Student: The target is a transcription regulator AsnC/Lrp ligand binding domain-containing protein from Nitrosopumilales, possibly one domain of it. Its sequence: MLAYILLNCMPSQEKNIIDDLNKIPEVIEVNGIMGKYDIIVKITGDLPDEIDLAVRKIRSINGVTSSYTMTAIYGQGGSIDKK
The starting binder is a minibinder of 68 residues. Its sequence: PNFPFATEEERAQLRRYADALGFSEEEFVRILRRAERAIERGEFRGFTIRERIILEMLREMRRQRARQ

Predicted starting complex, target first:
């Protein structure tokens, strides 16, 4: 089961955020991107609960200012972050 | 337009993801077409990181639908 998360970061916090991302077992790829978001994170898990847990951990990282979750699970109401 | 691998709803979802990734509508159409050919041929080279996300999400959506 696959998901991607786009992140925006506080200025100068990208290195710290990447370090914290690499500590999360469900995170298998981290790449910098240009545009609306700063970082894209690839997540894998066997169960939806594992994906949900990883998303919550990522959102809790100090310096993450916004996120956008992309999932392939039909019927979850899309990937729009609730504010 | 001749090869709907994705349902209309799945295509709309992938388009929103493409917008978030910074792709134009024209770019999204080309990427989706390339992803369809890649799946058909089994060859996945030549995609950038952002383009590969569209391909991999399409493959995952198709896999999830097939399990039903």
């Amino acid at each position: 089961m696959l998901a991607y998360i786009l992140l925006n970061c506080m200025p100068s916090q990208e290195k710290n955020i990447i370090d914290d991302l690499n500590k999360i077992p469900e995170v298998i790829e981290v790449n910098g991107i240009m545009g609306k978001y700063d970082i894209i994170v690839k997540i894998t898990g066997d169960l939806p609960d594992e994906i949900d847990l990883a998303v919550r951990k990522i959102r809790s990282i100090n310096g993450v200012t916004s996120s956008y979750t992309m999932t392939a699970i039909y019927g979850q109401g899309g990937s729009i972050d609730k504010k | 337009p001749n090869f709907p691998f994705a349902t209309e709803e799945e295509r709309a979802q992938l388009r929103r993801y493409a917008d978030a990734l910074g792709f134009s509508e024209e770019e999204f159409v080309r990427i989706l077409r390339r992803a369809e050919r890649a799946i058909e041929r089994g060859e996945f080279r030549g995609f950038t990181i952002r383009e590969r996300i569209i391909l991999e999400m399409l493959r995952e959506m198709r896999r999830q639908r097939a399990r039903q």
Where on the target does the binder sit?

Tutor: Against a patch built mainly from strands: Met1, Leu2, Tyr4, Leu6, Ile40, Lys42, Tyr68, Thr69 and Met70 of the target. Loop residues border it, among them Asn31, Lys36, Thr71, Ala72 and Tyr74, and Ser79 and Ile80 come from a helix. So the surface is largely greasy and aromatic, with a few positive lysines. The binder faces it with its helices 1 and 3. Everything here is computed: the structures are models, and each outcome is a predicted change in binding, not a measured one.

Student: Trial 1 joins two edits, Y17L + M61Q, in helix 1 and helix 3. Describe the binding consequence.

Tutor: Decline, and a large one by prediction, so the baseline stays as it was. In the baseline, the binder's Tyr17 lies against the target's Tyr68 and Met70 and hydrogen-bonds to the backbone of Thr71. Leu17 keeps only Met70. Binder Met61 rests on the target's Ala72, and Gln61 has no lasting contact. The whole binder also shifts in the model, and its Leu21 loses Leu6. Leucine has neither an aromatic ring nor a hydroxyl, which may be part of the cost, but this trial alone can't divide the blame between the two edits.

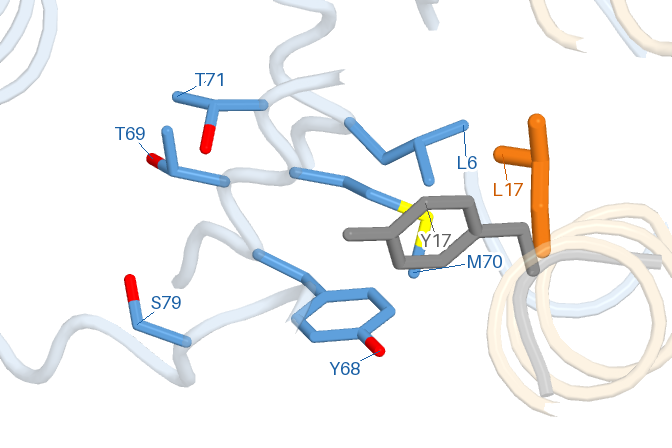
Trial 1, Y17L: the old side chain is gray, the new one orange, and target residues including Tyr68, Met70 and Thr71 are blue. These views use one predicted model apiece and draw its polar contacts as dashes; the text follows the consensus of the predictions, so the two can differ.

Student: Trial 2 is E56Q, in helix 3. Does the binder become less sticky toward the target?

Tutor: No, it is predicted to be about equally sticky, and the baseline is kept. Binder Glu56 hydrogen-bonds to the target's Tyr4 and forms a salt bridge with Lys42. Gln56 has no charge, so the salt bridge goes, and what remains is contact with Tyr4. Perhaps that contact makes up for the lost polar links.

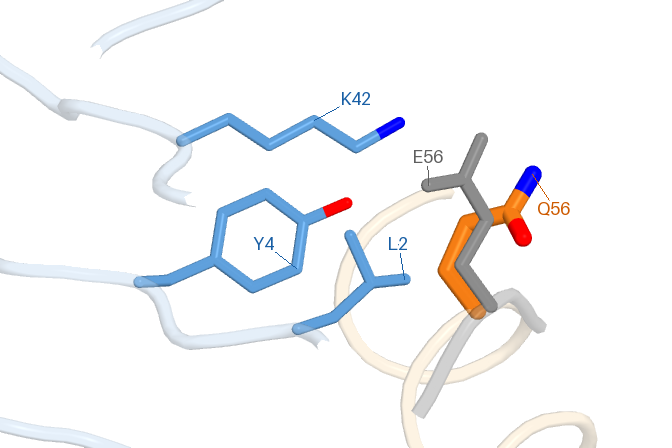
Trial 2, E56Q, with the target's Leu2, Tyr4 and Lys42.

Student: Trial 3 is M61Q on its own. Would it hurt the binder's grip on the target?

Tutor: No, binding is expected to hold roughly steady, and the baseline doesn't change. Gln61 still rests on the target's Ala72, as Met61 did. Nearby, binder Glu56 now touches Tyr4, and the side chain of Glu60 hydrogen-bonds to the backbone of Leu2. Glutamine is close to methionine in size, which may be why the swap is tolerated. It also informs trial 1: since M61Q alone costs little, Y17L probably accounts for most of that decline, unless the two edits interact.

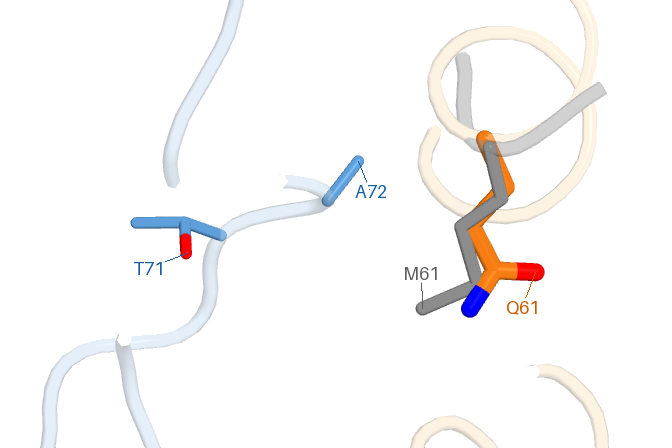
Trial 3, M61Q, with the target's Thr71 and Ala72.

Student: Trial 4 returns to position 56 with E56V. The consequence?

Tutor: None, or close to it, by prediction; the baseline stands. Val56 gives up both the hydrogen bond to the target's Tyr4 and the salt bridge with Lys42, yet it still lies against Tyr4. Binder Tyr17 also picks up Gly77. A nonpolar side chain suits an aromatic neighbor, which may offset the lost charge, much as with glutamine.

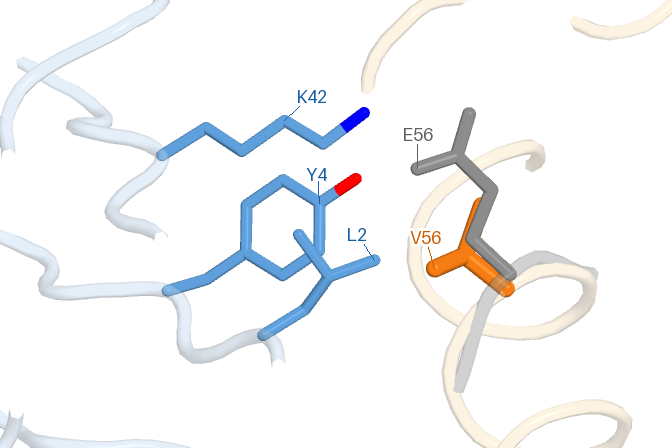
Trial 4, E56V, with the target's Leu2, Tyr4 and Lys42.

Student: Trial 5 is Y17W, in helix 1. Does the binder become less sticky?

Tutor: No, it is predicted to become stickier, so Trp17 is carried into the new baseline. Tyr17 touched the target's Tyr68 and Met70 and hydrogen-bonded to the backbone of Thr71. Trp17 gives up that bond but lies against all three residues. Binder Gln13 loses its own hydrogen bond to the Thr71 backbone, while Glu60 gains one to the backbone of Leu2. The likely reason is size: tryptophan is a larger aromatic and covers more of this greasy patch.

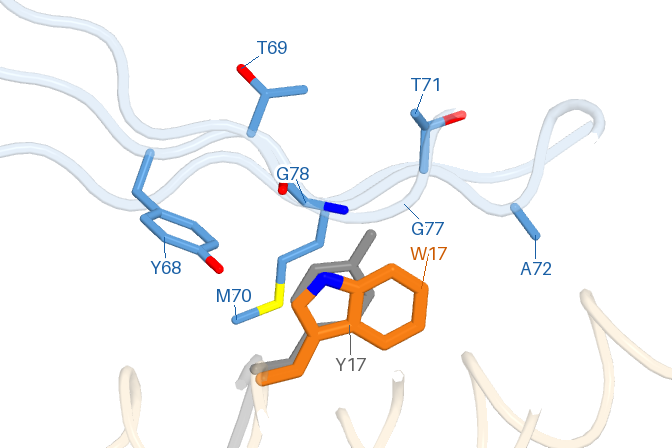
Trial 5, Y17W, with target residues including Tyr68, Met70 and Thr71.

Student: Trial 6 joins M57I + E60A, both in helix 3. Would that hurt the grip?

Tutor: Yes, it is predicted to weaken binding greatly, and the baseline is retained. There, binder Met57 sits among the target's Tyr4, Met70 and Thr71. Glu60 touches Met1, Leu2 and Ala72 and hydrogen-bonds to the backbone of Leu2. With both changed, the model can't place the binder reliably, so there are no new contacts to read. Alanine can't make Glu60's side-chain hydrogen bond, which may contribute, but the two edits aren't separated.

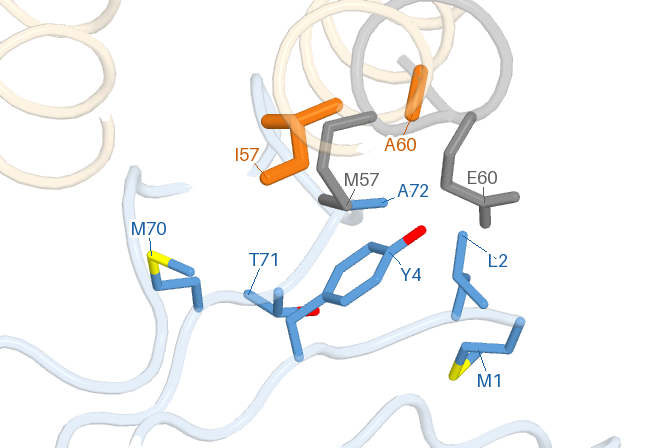
Trial 6, M57I + E60A, with target residues including Met1, Leu2, Tyr4 and Met70.

Student: Trial 7 joins A20N + L21Y, in helix 1. One word?

Tutor: Decline, again a large one by prediction, so neither edit is kept. Binder Ala20 rests on the target's Tyr68, and Leu21 sits against Leu6 and Met70. Once more the model gives no trustworthy placement for the variant. Both edits put bulkier, more polar side chains against a greasy surface, which may not suit it. Which one matters more is unknown.

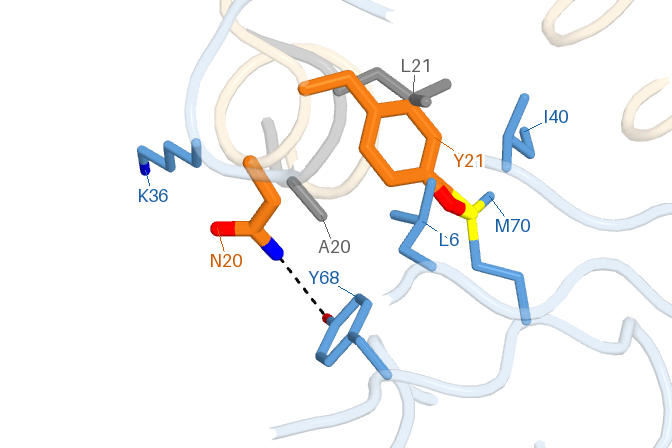
Trial 7, A20N + L21Y, with target residues including Leu6, Tyr68 and Met70.

Student: Trial 8 is E56D. Does the binder become less sticky?

Tutor: No, stickier, according to the prediction, and Asp56 joins Trp17 in the new baseline. With Trp17 present, binder Glu56 was modelled touching only the target's Tyr4. Asp56 touches Leu2 and Tyr4, hydrogen-bonds to Tyr4 and forms a salt bridge with Lys42. The negative charge is the same but the side chain is shorter, and that length may fit better here.

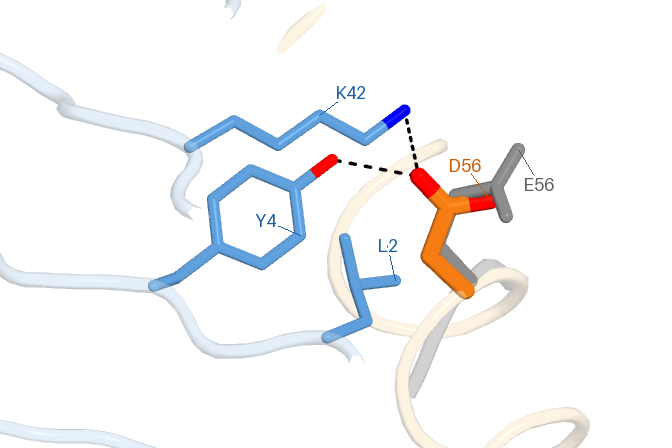
Trial 8, E56D, with the target's Leu2, Tyr4 and Lys42.

Student: Trial 9 is D56V. Would it hurt the binder's grip?

Tutor: Yes, it is predicted to weaken binding, so Asp56 stays. Val56 keeps contact with the target's Tyr4 but loses Leu2, the hydrogen bond and the salt bridge with Lys42. Binder Glu60 also loses Met1 and its bond to the Leu2 backbone. Valine looked neutral when it replaced glutamate in trial 4. Here it replaces a better-placed aspartate, so there is probably more to lose.

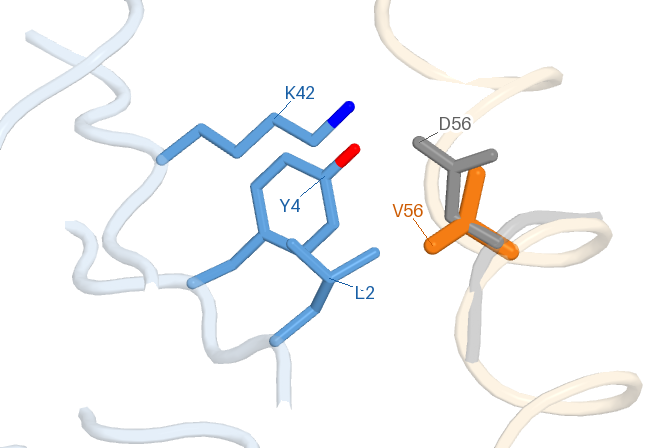
Trial 9, D56V, with the target's Leu2, Tyr4 and Lys42.

Student: Trial 10 is R52I, in helix 3. One word?

Tutor: Decline, by a large predicted margin, and the baseline is unchanged. The contacts don't explain it. Binder Arg52 only grazes the target's Tyr4, and Ile52 has no lasting contact. Elsewhere there are even gains: the backbone of Asp19 hydrogen-bonds to Lys36, and Met57 reaches Ala72. The cause is best left open.

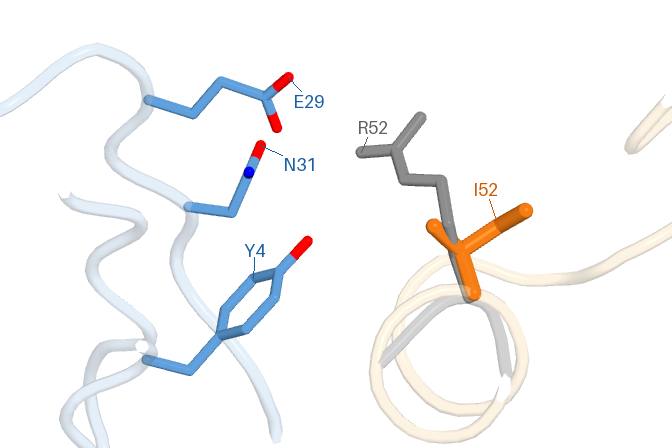
Trial 10, R52I, with the target's Tyr4, Glu29 and Asn31.

Student: Trial 11 is I49P, also in helix 3. Is the binder less sticky?

Tutor: Yes, less sticky, by prediction, so Ile49 remains. It rests on the target's Asn31, whereas Pro49 has only a marginal touch on Ile40. Proline also tends to disrupt a helix when placed within one, so the harm may come from the binder's own shape as well as the lost contact.

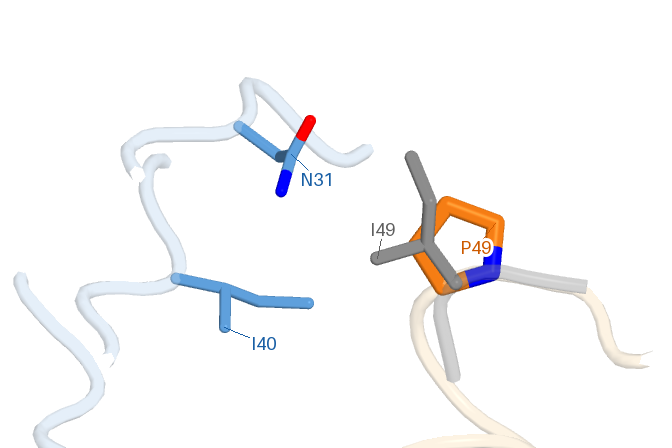
Trial 11, I49P, with the target's Asn31 and Ile40.

Student: Trial 12 joins W17F + M57L. Would it hurt the grip?

Tutor: Yes, it is expected to weaken binding, and the baseline holds. Yet both new side chains touch the same target residues as before: Tyr68, Met70 and Thr71 for position 17, and Tyr4, Met70 and Thr71 for position 57. Binder Ile53 gains Met70, while Glu60 loses its hydrogen bond to the Leu2 backbone. Phenylalanine is smaller than tryptophan and may cover less, but the share of each edit is unknown.

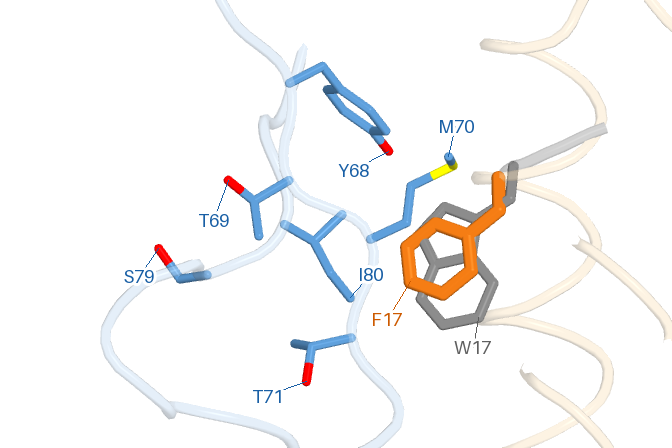
Trial 12, W17F, with target residues including Tyr68, Met70 and Thr71.

Student: Trial 13 joins F5E + W17F. Position 5 is in a loop. One word?

Tutor: Decline, a large one by prediction, so both edits are dropped. Position 5 has no lasting contact with the target before or after. Phe17 now touches only Met70, losing Tyr68 and Thr71, while binder Met57 gains Ala72. The smaller ring may again cover less, but F5E could also do harm in ways the contacts don't show.

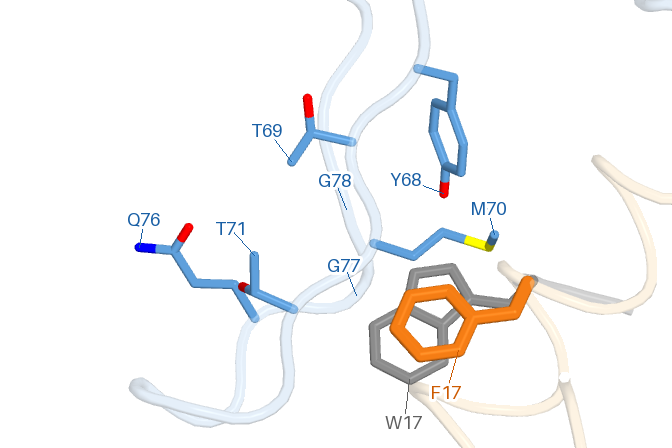
Trial 13, W17F, with target residues including Tyr68, Met70 and Thr71.

Student: Trial 14 is D56K. Is the binder less sticky?

Tutor: Yes, far less sticky in the prediction, and Asp56 is kept. Its contacts with the target's Leu2 and Tyr4 and its salt bridge with Lys42 all go. Lys56 instead sets one positive charge near another, and repulsion is the likely problem. Binder Leu21 also loses Met70, and Glu60 loses its bond to the Leu2 backbone.

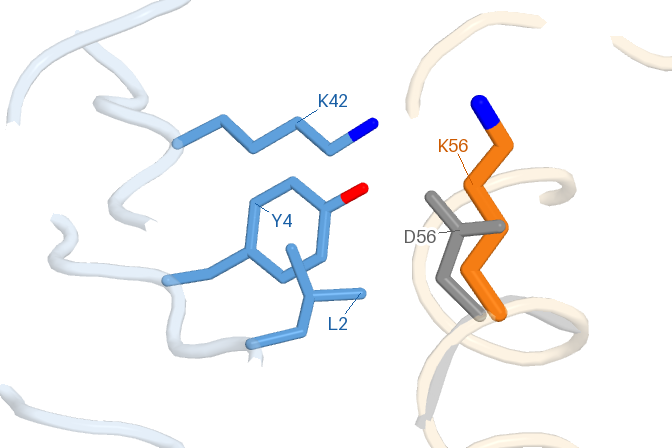
Trial 14, D56K, with the target's Leu2, Tyr4 and Lys42.

Student: Trial 15 is D56W. Would it hurt the grip?

Tutor: Yes, it is predicted to weaken binding severely, so the baseline remains. Trp56 touches the target's Leu2 but loses Tyr4 and the salt bridge with Lys42, and binder Ile49 loses Asn31. Tryptophan is probably too bulky for this spot, and it carries no charge to answer the lysine.

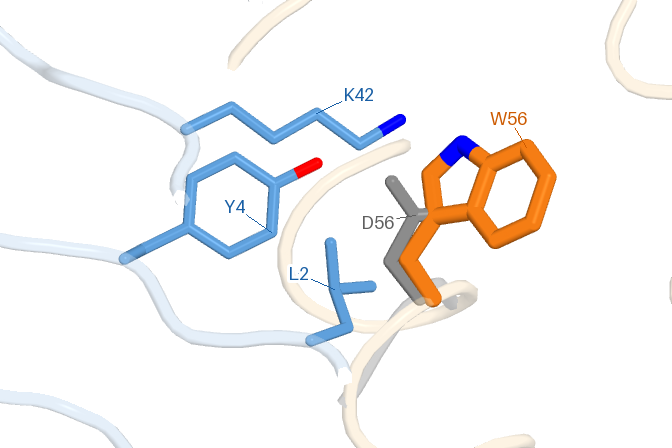
Trial 15, D56W, with the target's Leu2, Tyr4 and Lys42.

Student: Trial 16 joins E9A + I53V, in helix 1 and helix 3. One word?

Tutor: Improvement, by prediction, and both edits enter the new baseline. Binder Glu9 had no lasting contact in the previous baseline, while Ala9 rests on the target's Ile80 and Lys82. Val53 keeps the contacts Ile53 had, with Tyr4 and Ile40. Binder Arg65 also gains Tyr74. A small nonpolar side chain may sit more easily beside Ile80, but the trial doesn't show which edit helps.

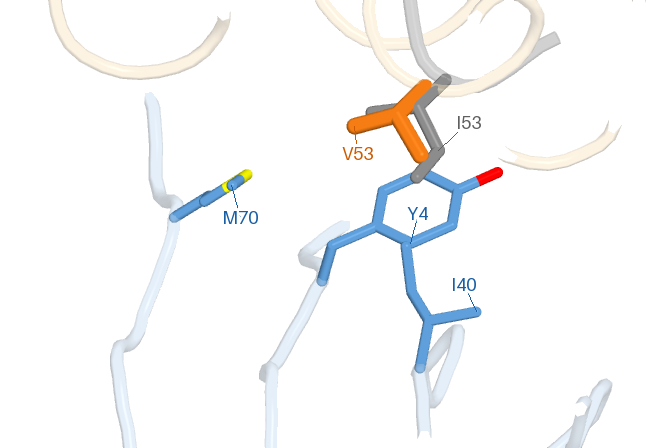
Trial 16, I53V, with the target's Tyr4, Ile40 and Met70.

Student: Trial 17 joins L21I + E60D. Is the binder less sticky?

Tutor: Yes, far less sticky, by prediction, so neither is adopted. Ile21 still touches the target's Leu6 and Met70. Asp60 keeps Leu2 but loses Met1 and the hydrogen bond to the Leu2 backbone. Binder Val53 loses Ile40, and Gln64 and Arg65 both lose Tyr74. Aspartate's shorter side chain may not reach as far, though L21I can't be cleared.

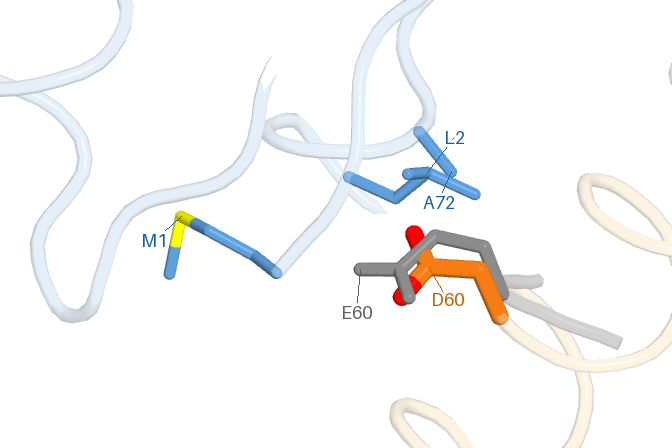
Trial 17, E60D, with the target's Met1, Leu2 and Ala72.

Student: Which design ends up best?

Tutor: The baseline from trial 16, which carries E9A + Y17W + I53V + E56D and is predicted to bind far better than the start. Its sequence: PNFPFATEAERAQLRRWADALGFSEEEFVRILRRAERAIERGEFRGFTIRERVILDMLREMRRQRARQ

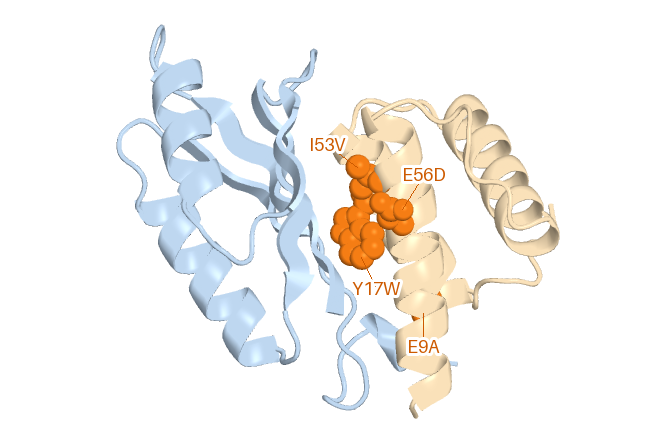
The whole final complex, with the target pale blue, the binder pale orange and the side chains that differ from the start as orange spheres.

Student: So what does this target want from a binder?

Tutor: The predictions favor a large aromatic at position 17, over the target's Tyr68, Met70 and Thr71. Tryptophan does better than tyrosine, and leucine and phenylalanine appear only in pairs that decline. At position 56, beside Tyr4 and Lys42, they favor a short, negative side chain. Glutamate, glutamine and valine look alike in the starting design, but once aspartate is there, valine costs binding, and lysine or tryptophan costs much more.

Other positions carry more doubt. Keeping Leu21 against Leu6 and Met70, Ala20 on Tyr68, Met57 near Tyr4 and Glu60 by Leu2 is the safer choice, but these were changed only in pairs. Ala9 and Val53 are favored together, with neither credited alone. Position 61 accepts methionine or glutamine, at least in the starting design. Avoid proline at 49, and leave Arg52 alone, even though its contacts don't say why.